Client: A tyrosine sits among phenylalanines at this site on SlyD, an FKBP-type peptidyl-prolyl cis-trans isomerase from Thiohalophilus. What suits such a surface?

The target sequence: MAEERVEKNRIVTFVYTITDESGEVLEQSDIPHDYVHDQDERMFPKVIRALEGHQVGDVVKVTLTPEEGFGQYDPGLTFSDALKNVPREYQRLGAEATFQDAAGESVTMRVSRIEDGRIEFDGNPPFVGKTVVFIINIIGIRDASGQGSGTGQPVGDPAQKRTLN

The starting 80-residue minibinder: MERLILDIEFENVIVYVYRDEDGEYYADIYVREGDDDDDDENARWRMRRVKITKAQVMLFFILEYNEDNILLLVYKLLNQ

Backbone model:
């Protein structure tokens, strides 16, 4: 059988790791993601281009600046307090805490800095404002017409909006 | 005529991402109201529609299985 490669109209299944420029892991997923190559509006063009022509088992690295990828950091979404005012279970980098804002909405923030008796929480989404390395492991490739060599379903299945009661 | 491109559902947050005929992206963000029980049949949701960028669509897609990261993204969108 001809070896399948990433090309237009094929469904690509991948898992990923995202690191910063030093190689520190920022996010990792073992849960497979599917996209339709060249058609999928959910994927960055730089990532789509980097995956073209690759095959199952390939690992592809793509560097994204904030402008190419996840956008700018908003320093207005940070909050700091004296370390003594924060429960001990949150006194570590990466700890997550849920707060209520002035409107009564629940907000989740992540400890971003502990220094000089102060702790900073950050409500920015992950990777925002950073240059990141997106490391993609291709684990499946199949035709979008539903006759591929693997399992999966076409991405972008047209469904109307859902209504909640 | 909008087309649904992402469907992200967690117990306390639901996000539907749409693309309209003009190529604009929207997130319909549902946040569960109150500190009530697990009664999904009677759950009350507050919905907000936010116009989003392609970068934000990618964030929703990549992070769709991680509730904590989805909550961070939702927080940013609802406070702009």
């Amino acid at each position: 059988m001809a070896e399948e490669r990433v090309e237009k109209n094929r469904i690509v299944t991948f898992v990923y790791t995202i690191t910063d420029e030093s190689g520190e892991v920022l996010e990792q997923s073992d849960i497979p993601h599917d996209y339709v190559h060249d058609q999928d509006e959910r994927m960055f063009p730089k990532v789509i281009r980097a995956l073209e022509g690759h095959q199952v088992g390939d690992v592809v690295k793509v560097t994204l600046t904030p402008e190419e990828g996840f956008g700018q950091y908003d320093p207005g979404l940070t909050f700091s307090d004296a370390l003594k005012n924060v429960p001990r279970e949150y006194q570590r980098l990466g700890a997550e805490a849920t707060f209520q804002d002035a409107a009564g909405e629940s907000v989740t923030m992540r400890v971003s800095r502990i220094e000089d008796g102060r702790i900073e929480f950050d409500g920015n989404p992950p990777f925002v404002g950073k240059t990141v390395v997106f490391i993609i492991n291709i684990i499946g490739i199949r035709d979008a017409s539903g006759q591929g060599s693997g399992t999966g379903q076409p991405v972008g299945d047209p469904a109307q909006k859902r209504t909640l009661n | 005529m909008e087309r649904l491109i992402l469907d992200i559902e967690f117990e306390n947050v639901i996000v539907y991402v749409y693309r309209d005929e003009d190529g604009e992206y929207y997130a319909d963000i549902y946040v569960r109201e109150g500190d009530d029980d697990d009664d999904d049949e009677n759950a009350r949701w507050r919905m907000r529609r936010v116009k989003i960028t392609k970068a934000q669509v990618m964030l929703f897609f990549i992070l769709e299985y991680n509730e904590d990261n989805i909550l961070l993204l939702v927080y940013k969108l609802l406070n702009q």

Consultant: All structures and binding outcomes here are computed, not measured. Each variant is compared with the reference, the best design so far. Substituted residues are always the binder's, and the partners they touch are the target's.

Client: Take Phe61 to Met, Glu64 to Arg and Leu71 to Val. Phe61, in the first helix, lies against target Phe14, His33, Arg42 and Met43; the others graze His33 and Thr108, respectively. Would you call the result a stronger or weaker binder?

Consultant: Much weaker, by prediction, with no reliable bound arrangement. Methionine may not replace the ring's broad packing surface, though the other substitutions could contribute.

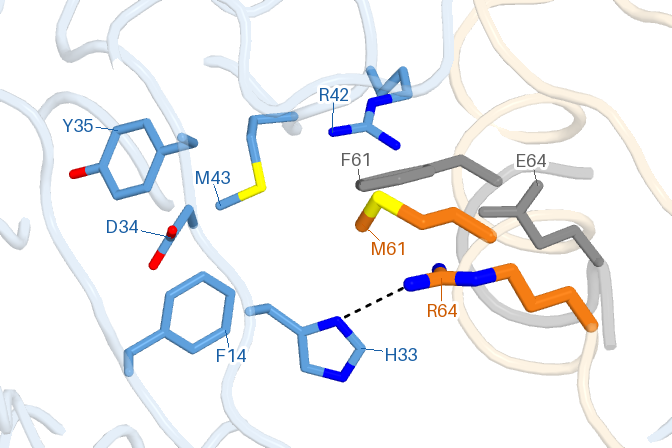
Phe61 to Met and Glu64 to Arg near target Phe14, His33 and Met43, with old side chains gray, new ones orange and target residues blue. The close-ups each come from a single predicted structure, whose polar contacts are dashed; the discussion ignores those that don't recur across predictions.

Client: Consider Tyr16 to Phe and Ile62 to Trp. Binder Tyr16 has no steady contact. Ile62, in the first helix, nestles against target Phe14, Tyr16 and Phe134, its backbone hydrogen-bonding to target Tyr16 and His33. Would binding remain the same?

Consultant: No, predicted binding drops sharply, and no convincing complex forms. Tryptophan is plausibly too bulky for this aromatic pocket.

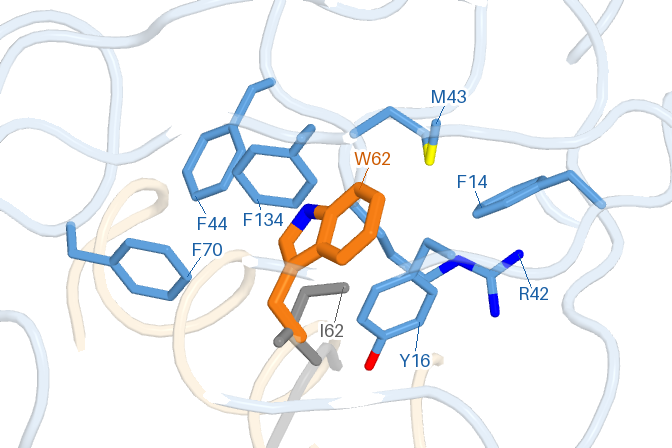
Ile62 to Trp near target Phe14, Tyr16 and Phe134.

Client: How would binding shift with Tyr16 to Gln and Ile62 to Ser, at those same binder positions?

Consultant: It is expected to weaken greatly, again without a dependable pose. Small, polar serine probably leaves the greasy pocket unfilled, suggesting that both size and character matter.

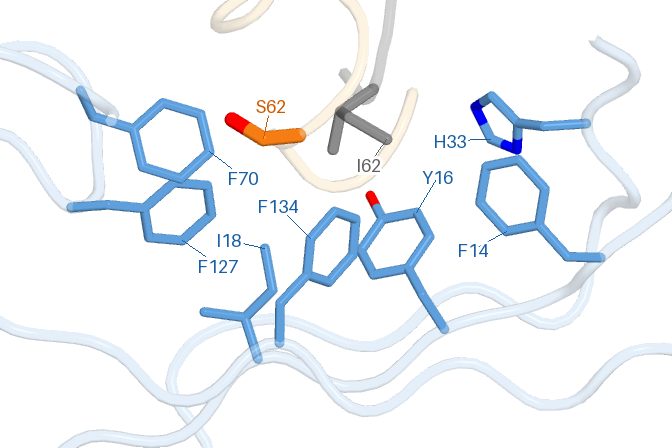
Ile62 to Ser, overlaid on the reference pose, near target Phe14, Tyr16 and Phe134.

Client: Take Met58 to Asn and Asn79 to Arg. Met58, in the first helix, touches target Arg42, Met43, Phe44 and Phe134; Asn79, in the second, grazes Leu77. Stronger or weaker?

Consultant: Stronger in the model, so this becomes the reference. Asn58 still touches target Phe44 and hydrogen-bonds to the backbone of Glu41 and Arg42, while Arg79 rests on Leu77. An amide may suit that exposed backbone, but neither substitution is tested alone.

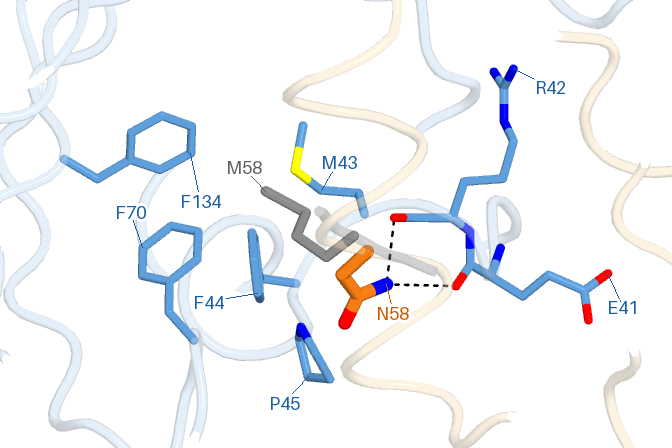
Met58 to Asn near target Glu41, Arg42 and Phe44.

Client: In the loops, consider Asp40 to Glu and Tyr65 to His. Asp40 has no steady partner; Tyr65 leans on target Ile31 and His33. Would binding remain the same?

Consultant: Yes, predicted binding is about equal, and the reference stays. Glu40 finds no partner either, and His65 keeps both contacts, so a smaller ring seems sufficient.

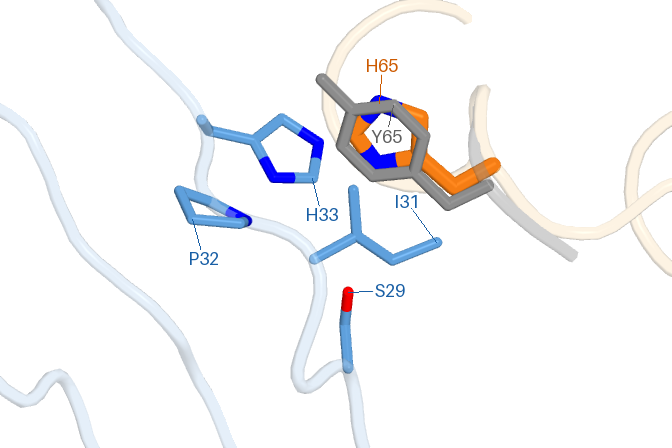
Tyr65 to His near target Ile31 and His33.

Client: How would binding shift with Tyr25 to Lys, Asn58 to Asp and Leu63 to Ala? Tyr25, on the third strand, hydrogen-bonds to target Glu41, Asn58 holds the backbone there, and Leu63 touches Phe127.

Consultant: It is predicted to weaken severely, leaving the binder's placement uncertain. Aspartate cannot donate hydrogen bonds as asparagine does and may repel target Glu41, while alanine offers less packing surface.

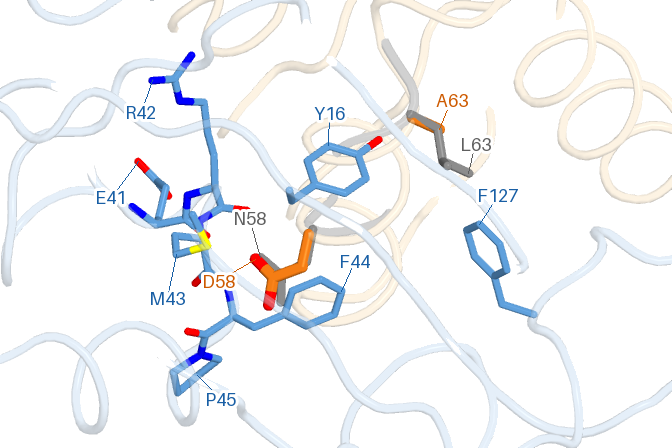
Asn58 to Asp and Leu63 to Ala, overlaid on the reference pose, near target Glu41, Arg42 and Phe127.

Client: Take Asp7 to Ala, Ala55 to Gln and Leu63 to Met. Asp7, on the first strand, forms a salt bridge with target Lys161. In the first helix, Ala55 grazes Phe44 and Gly69, and Leu63 touches Phe127. Stronger or weaker?

Consultant: Stronger, by prediction, and all three carry forward. Gln55 hydrogen-bonds to the backbone of target Pro66, Glu67 and Gly69, and Met63 meets Phe70 and Pro126. Their longer reach may outweigh the lost salt bridge.

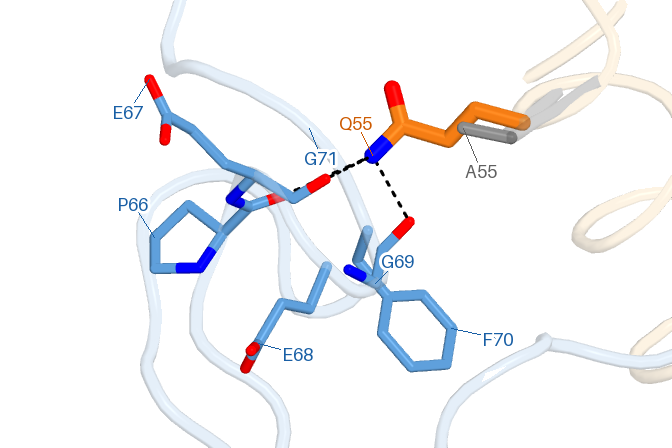
Ala55 to Gln near target Pro66, Glu67 and Gly69.

Client: Consider Gln55 to Ile, Asn58 to Tyr and Glu64 to Arg. Both amides bond to target backbone, while Glu64 skims His33. Would binding remain the same?

Consultant: No, computed binding falls steeply, with no trustworthy pose. Isoleucine's side chain cannot hydrogen-bond, and tyrosine is probably too large to stand in for asparagine.

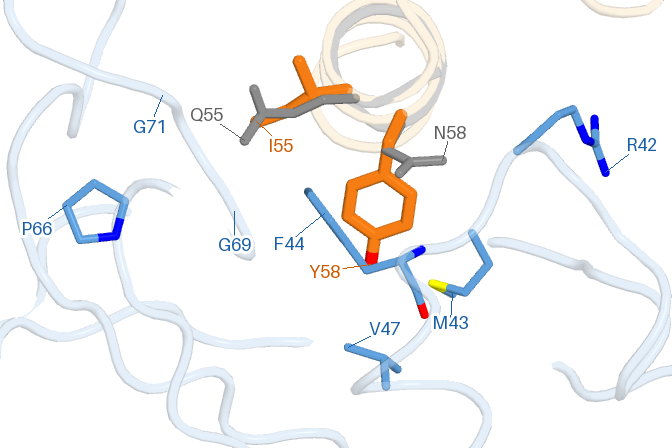
Asn58 to Tyr and Gln55 to Ile, overlaid on the reference pose, near target Arg42, Phe44 and Gly69.

Client: How would binding shift with Asn58 to Phe, Leu59 to His and Ile62 to Gln? Asn58 holds target backbone, Leu59 lies against Phe44 and Phe70, and Ile62 fills the aromatic pocket.

Consultant: It is expected to weaken greatly, and no clear complex emerges. The likely trouble is reversed polarity: a greasy ring faces backbone, and polar groups face aromatic rings.

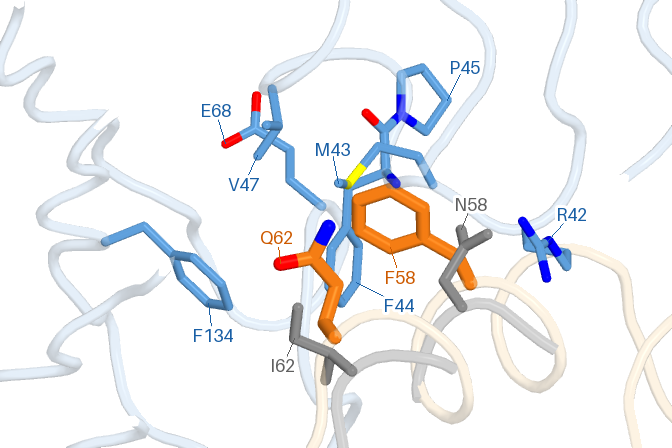
Ile62 to Gln and Asn58 to Phe, overlaid on the reference pose, near target Met43, Phe44 and Phe134.

Client: Take Arg3 to Tyr, Tyr65 to Arg and Leu72 to Glu. Arg3 pairs with target Glu41, Tyr65 touches Ile31 and His33, and Leu72, in the second helix, covers Gly123 and Pro126. Stronger or weaker?

Consultant: Far weaker in the model, without a credible pose. Removing a salt bridge and putting charges on two packing surfaces could each hurt.

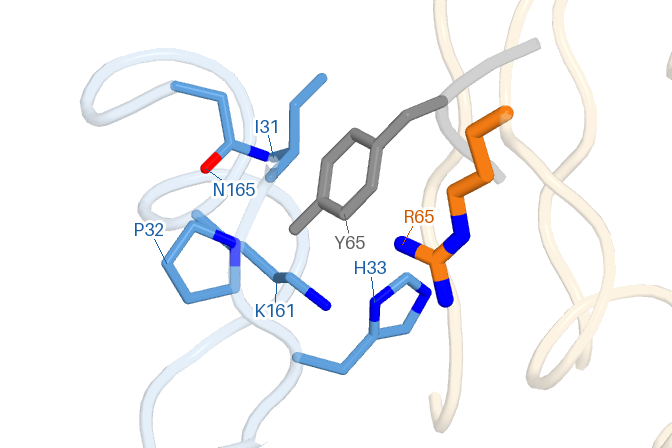
Tyr65 to Arg, overlaid on the reference pose, near target Ile31 and His33.

Client: Consider Leu4 to Val, Leu72 to Met and Tyr75 to His. Leu4 touches target Pro158, Leu72 covers Gly123 and Pro126, and Tyr75 meets Asp101 and Val107. Would binding remain the same?

Consultant: Yes, roughly, by prediction, so the reference stands. Val4 keeps target Pro158, His75 keeps Val107, and Met72 spreads across Thr108 through Arg110 and Gly123 through Pro125. Binder Asn69 loses its hydrogen bond to Glu27. Wider contact need not bring a net gain.

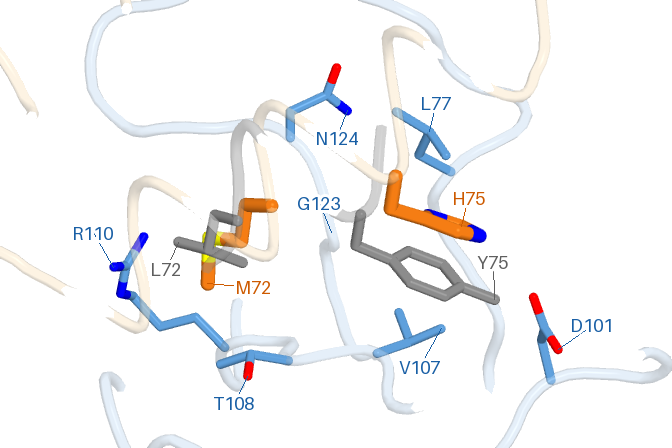
Leu72 to Met and Tyr75 to His near target Val107, Arg110 and Gly123.

Client: How would binding shift with Val57 to Trp and Leu59 to Thr? In the first helix, Val57 rests on target Arg42, and Leu59 on Phe44 and Phe70.

Consultant: Modelled binding weakens drastically, with no settled placement. Tryptophan may crowd the target loop, and short, polar threonine may cover the phenylalanines poorly.

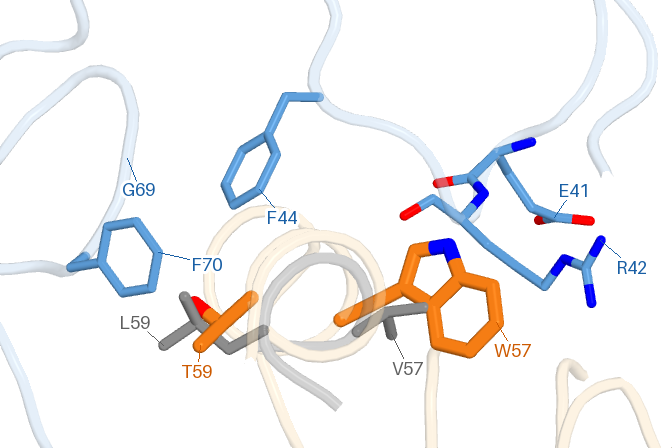
Val57 to Trp and Leu59 to Thr, overlaid on the reference pose, near target Arg42, Phe44 and Phe70.

Client: Take Gln55 to Ala, Asn58 to Met and Asn69 to Asp. The first two amides hold target backbone; Asn69, in the second helix, hydrogen-bonds to Glu27 and touches Pro126. Stronger or weaker?

Consultant: Much weaker, by prediction, and the pose shifts. Ala55 touches target Phe70, and Met58 meets Met43, Phe44, Phe70 and Phe134, but the amides' backbone bonds are gone. Asp69 sits near Glu27, so repulsion probably adds to the loss.

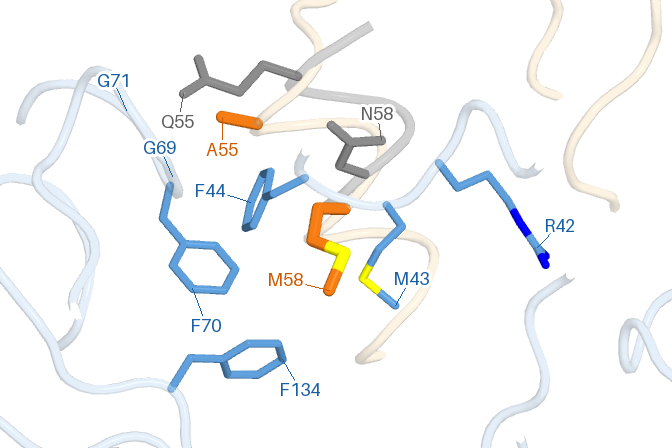
Asn58 to Met and Gln55 to Ala near target Phe44, Gly69 and Phe70.

Client: Consider Val57 to Leu, Asn69 to Tyr and Lys76 to Tyr. Val57 touches target Arg42, Asn69 bonds to Glu27, and Lys76 bonds to the Gln72 backbone while lying on Leu77 and Pro125. Would binding remain the same?

Consultant: No, predicted binding increases, making this the reference. Leu57 reaches target Glu41 and Arg42, Tyr69 settles against Phe70, Pro126 and Phe127, and Tyr76 keeps Leu77 and Pro125. Added nonpolar packing plausibly repays the lost hydrogen bonds, though the credit cannot be divided.

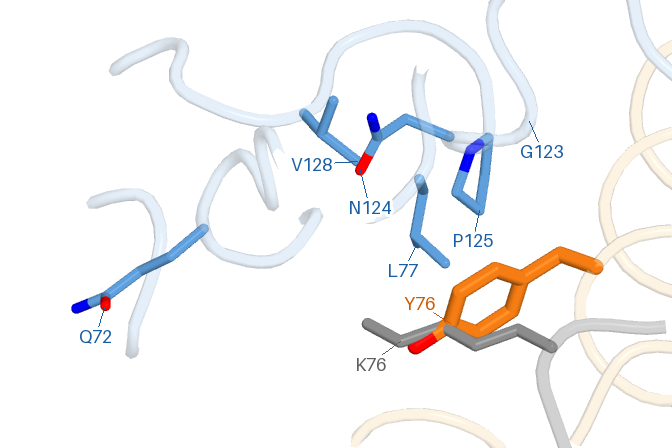
Lys76 to Tyr near target Gln72, Leu77 and Pro125.

Client: How would binding shift with Ile5 to Leu, Glu33 to Ile and Tyr65 to His? Ile5, on the first strand, touches target Glu41, loop residue Glu33 has no steady partner, and Tyr65 meets Ile31 and His33.

Consultant: It is not expected to shift much, and the reference stays. Leu5 adds target Arg42, His65 retains only Ile31, and binder Ile33 stays unengaged. These positions appear tolerant of such exchanges.

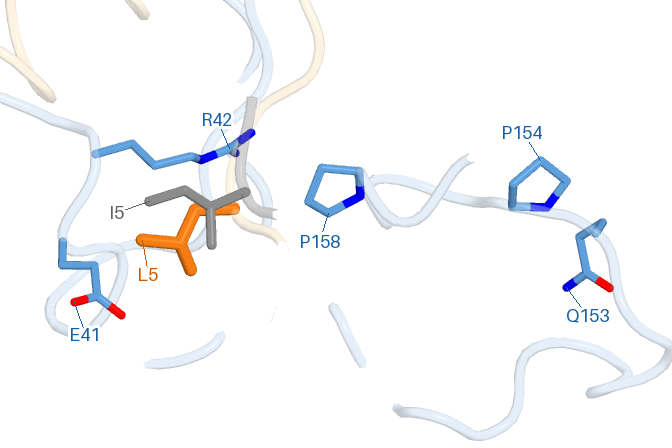
Ile5 to Leu near target Glu41 and Arg42.

Client: Take Asn58 to Leu, Phe61 to Glu and Arg79 to Ile. Asn58 holds target backbone, Phe61 lies against His33, Arg42 and Met43, and Arg79 now touches Val107. Stronger or weaker?

Consultant: Far weaker in the model, with no reliable pose. Leucine lacks the amide, and glutamate probably cannot replace the ring's packing, even with target Arg42 nearby.

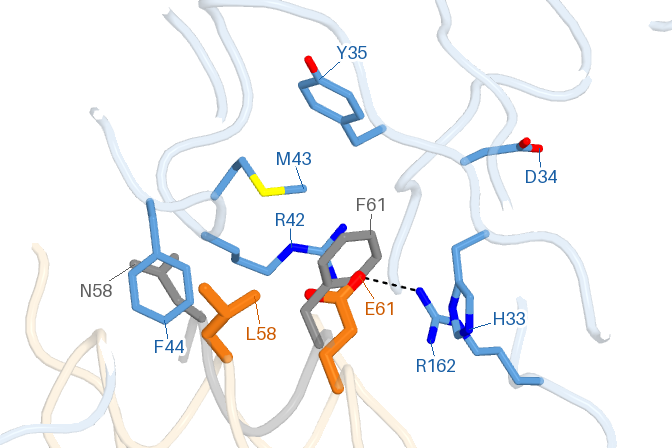
Phe61 to Glu and Asn58 to Leu near target His33, Arg42 and Phe44.

Client: Consider Tyr25 to Arg and Phe61 to Leu. Tyr25 bonds to target Glu41, and Phe61 sits among His33, Arg42 and Met43. Would binding remain the same?

Consultant: No, computed binding decreases sharply, and the placement is uncertain. Arginine could complement Glu41 and leucine stays hydrophobic, so the flat shape of one or both rings may matter.

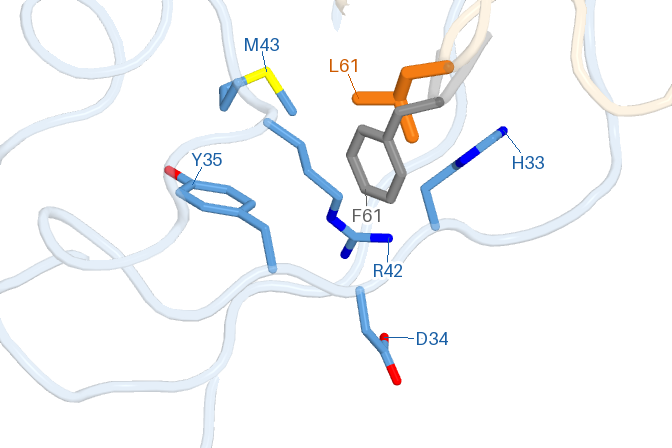
Phe61 to Leu near target His33, Arg42 and Met43.

Client: How would binding shift with Gln55 to His, Ile62 to Leu and Met63 to Tyr? Gln55 holds target backbone, Ile62 touches Phe14, Tyr16, Phe44 and Phe134, and Met63 now meets Glu27 and Phe70.

Consultant: It is predicted to weaken greatly. His55 only brushes target Gly69, Leu62 loses Phe14, and Tyr63 keeps methionine's partners. Lost hydrogen bonds and a poorer pocket fit are both plausible causes.

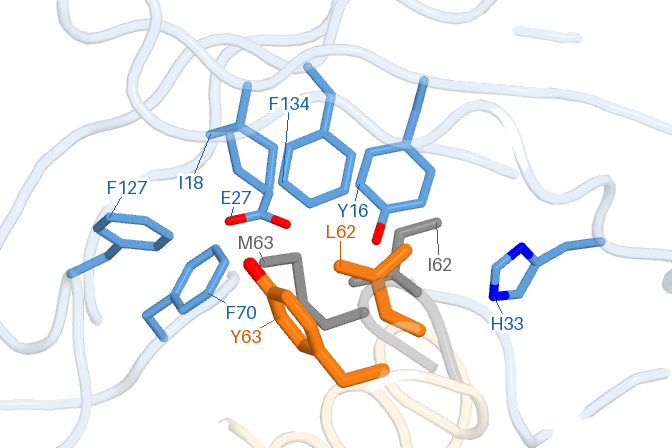
Ile62 to Leu and Met63 to Tyr near target Tyr16, Glu27 and Phe70.

Client: Which design comes out best overall?

Consultant: The one carrying Asp7 to Ala, Ala55 to Gln, Val57 to Leu, Met58 to Asn, Leu63 to Met, Asn69 to Tyr, Lys76 to Tyr and Asn79 to Arg. It is predicted to bind far better than the start, with a confidently modelled interface.

Its sequence: MERLILAIEFENVIVYVYRDEDGEYYADIYVREGDDDDDDENARWRMRRVKITKQQLNLFFIMEYNEDYILLLVYYLLRQ

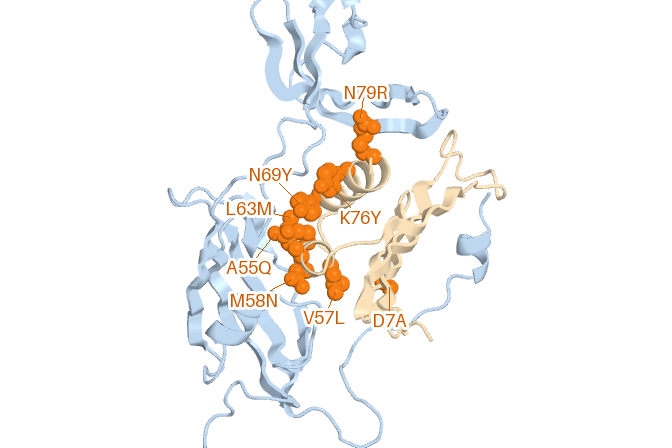
The whole final complex, with the target pale blue, the binder pale orange and side chains that differ from the start as orange spheres.

Client: What does this target want from a binder?

Consultant: The predictions favor a helix with closely fitted hydrophobic side chains: Ile62 in the pocket around target Tyr16, Phe61 against His33 and Met43, and Leu59 on Phe44 and Phe70. Beside them, they favor amides at binder positions 55 and 58 that hydrogen-bond to target backbone. Binder Leu57, Met63, Tyr69 and Tyr76 extend the packing, and Tyr25 holds target Glu41, while binder positions 5, 65 and 75 accept modest changes.

They disfavor losing those amides, replacing Phe61, altering the size, branching or polarity of Ile62, and placing acids near target Glu27 or Glu41. Because every variant combines substitutions, each single-position preference remains an inference.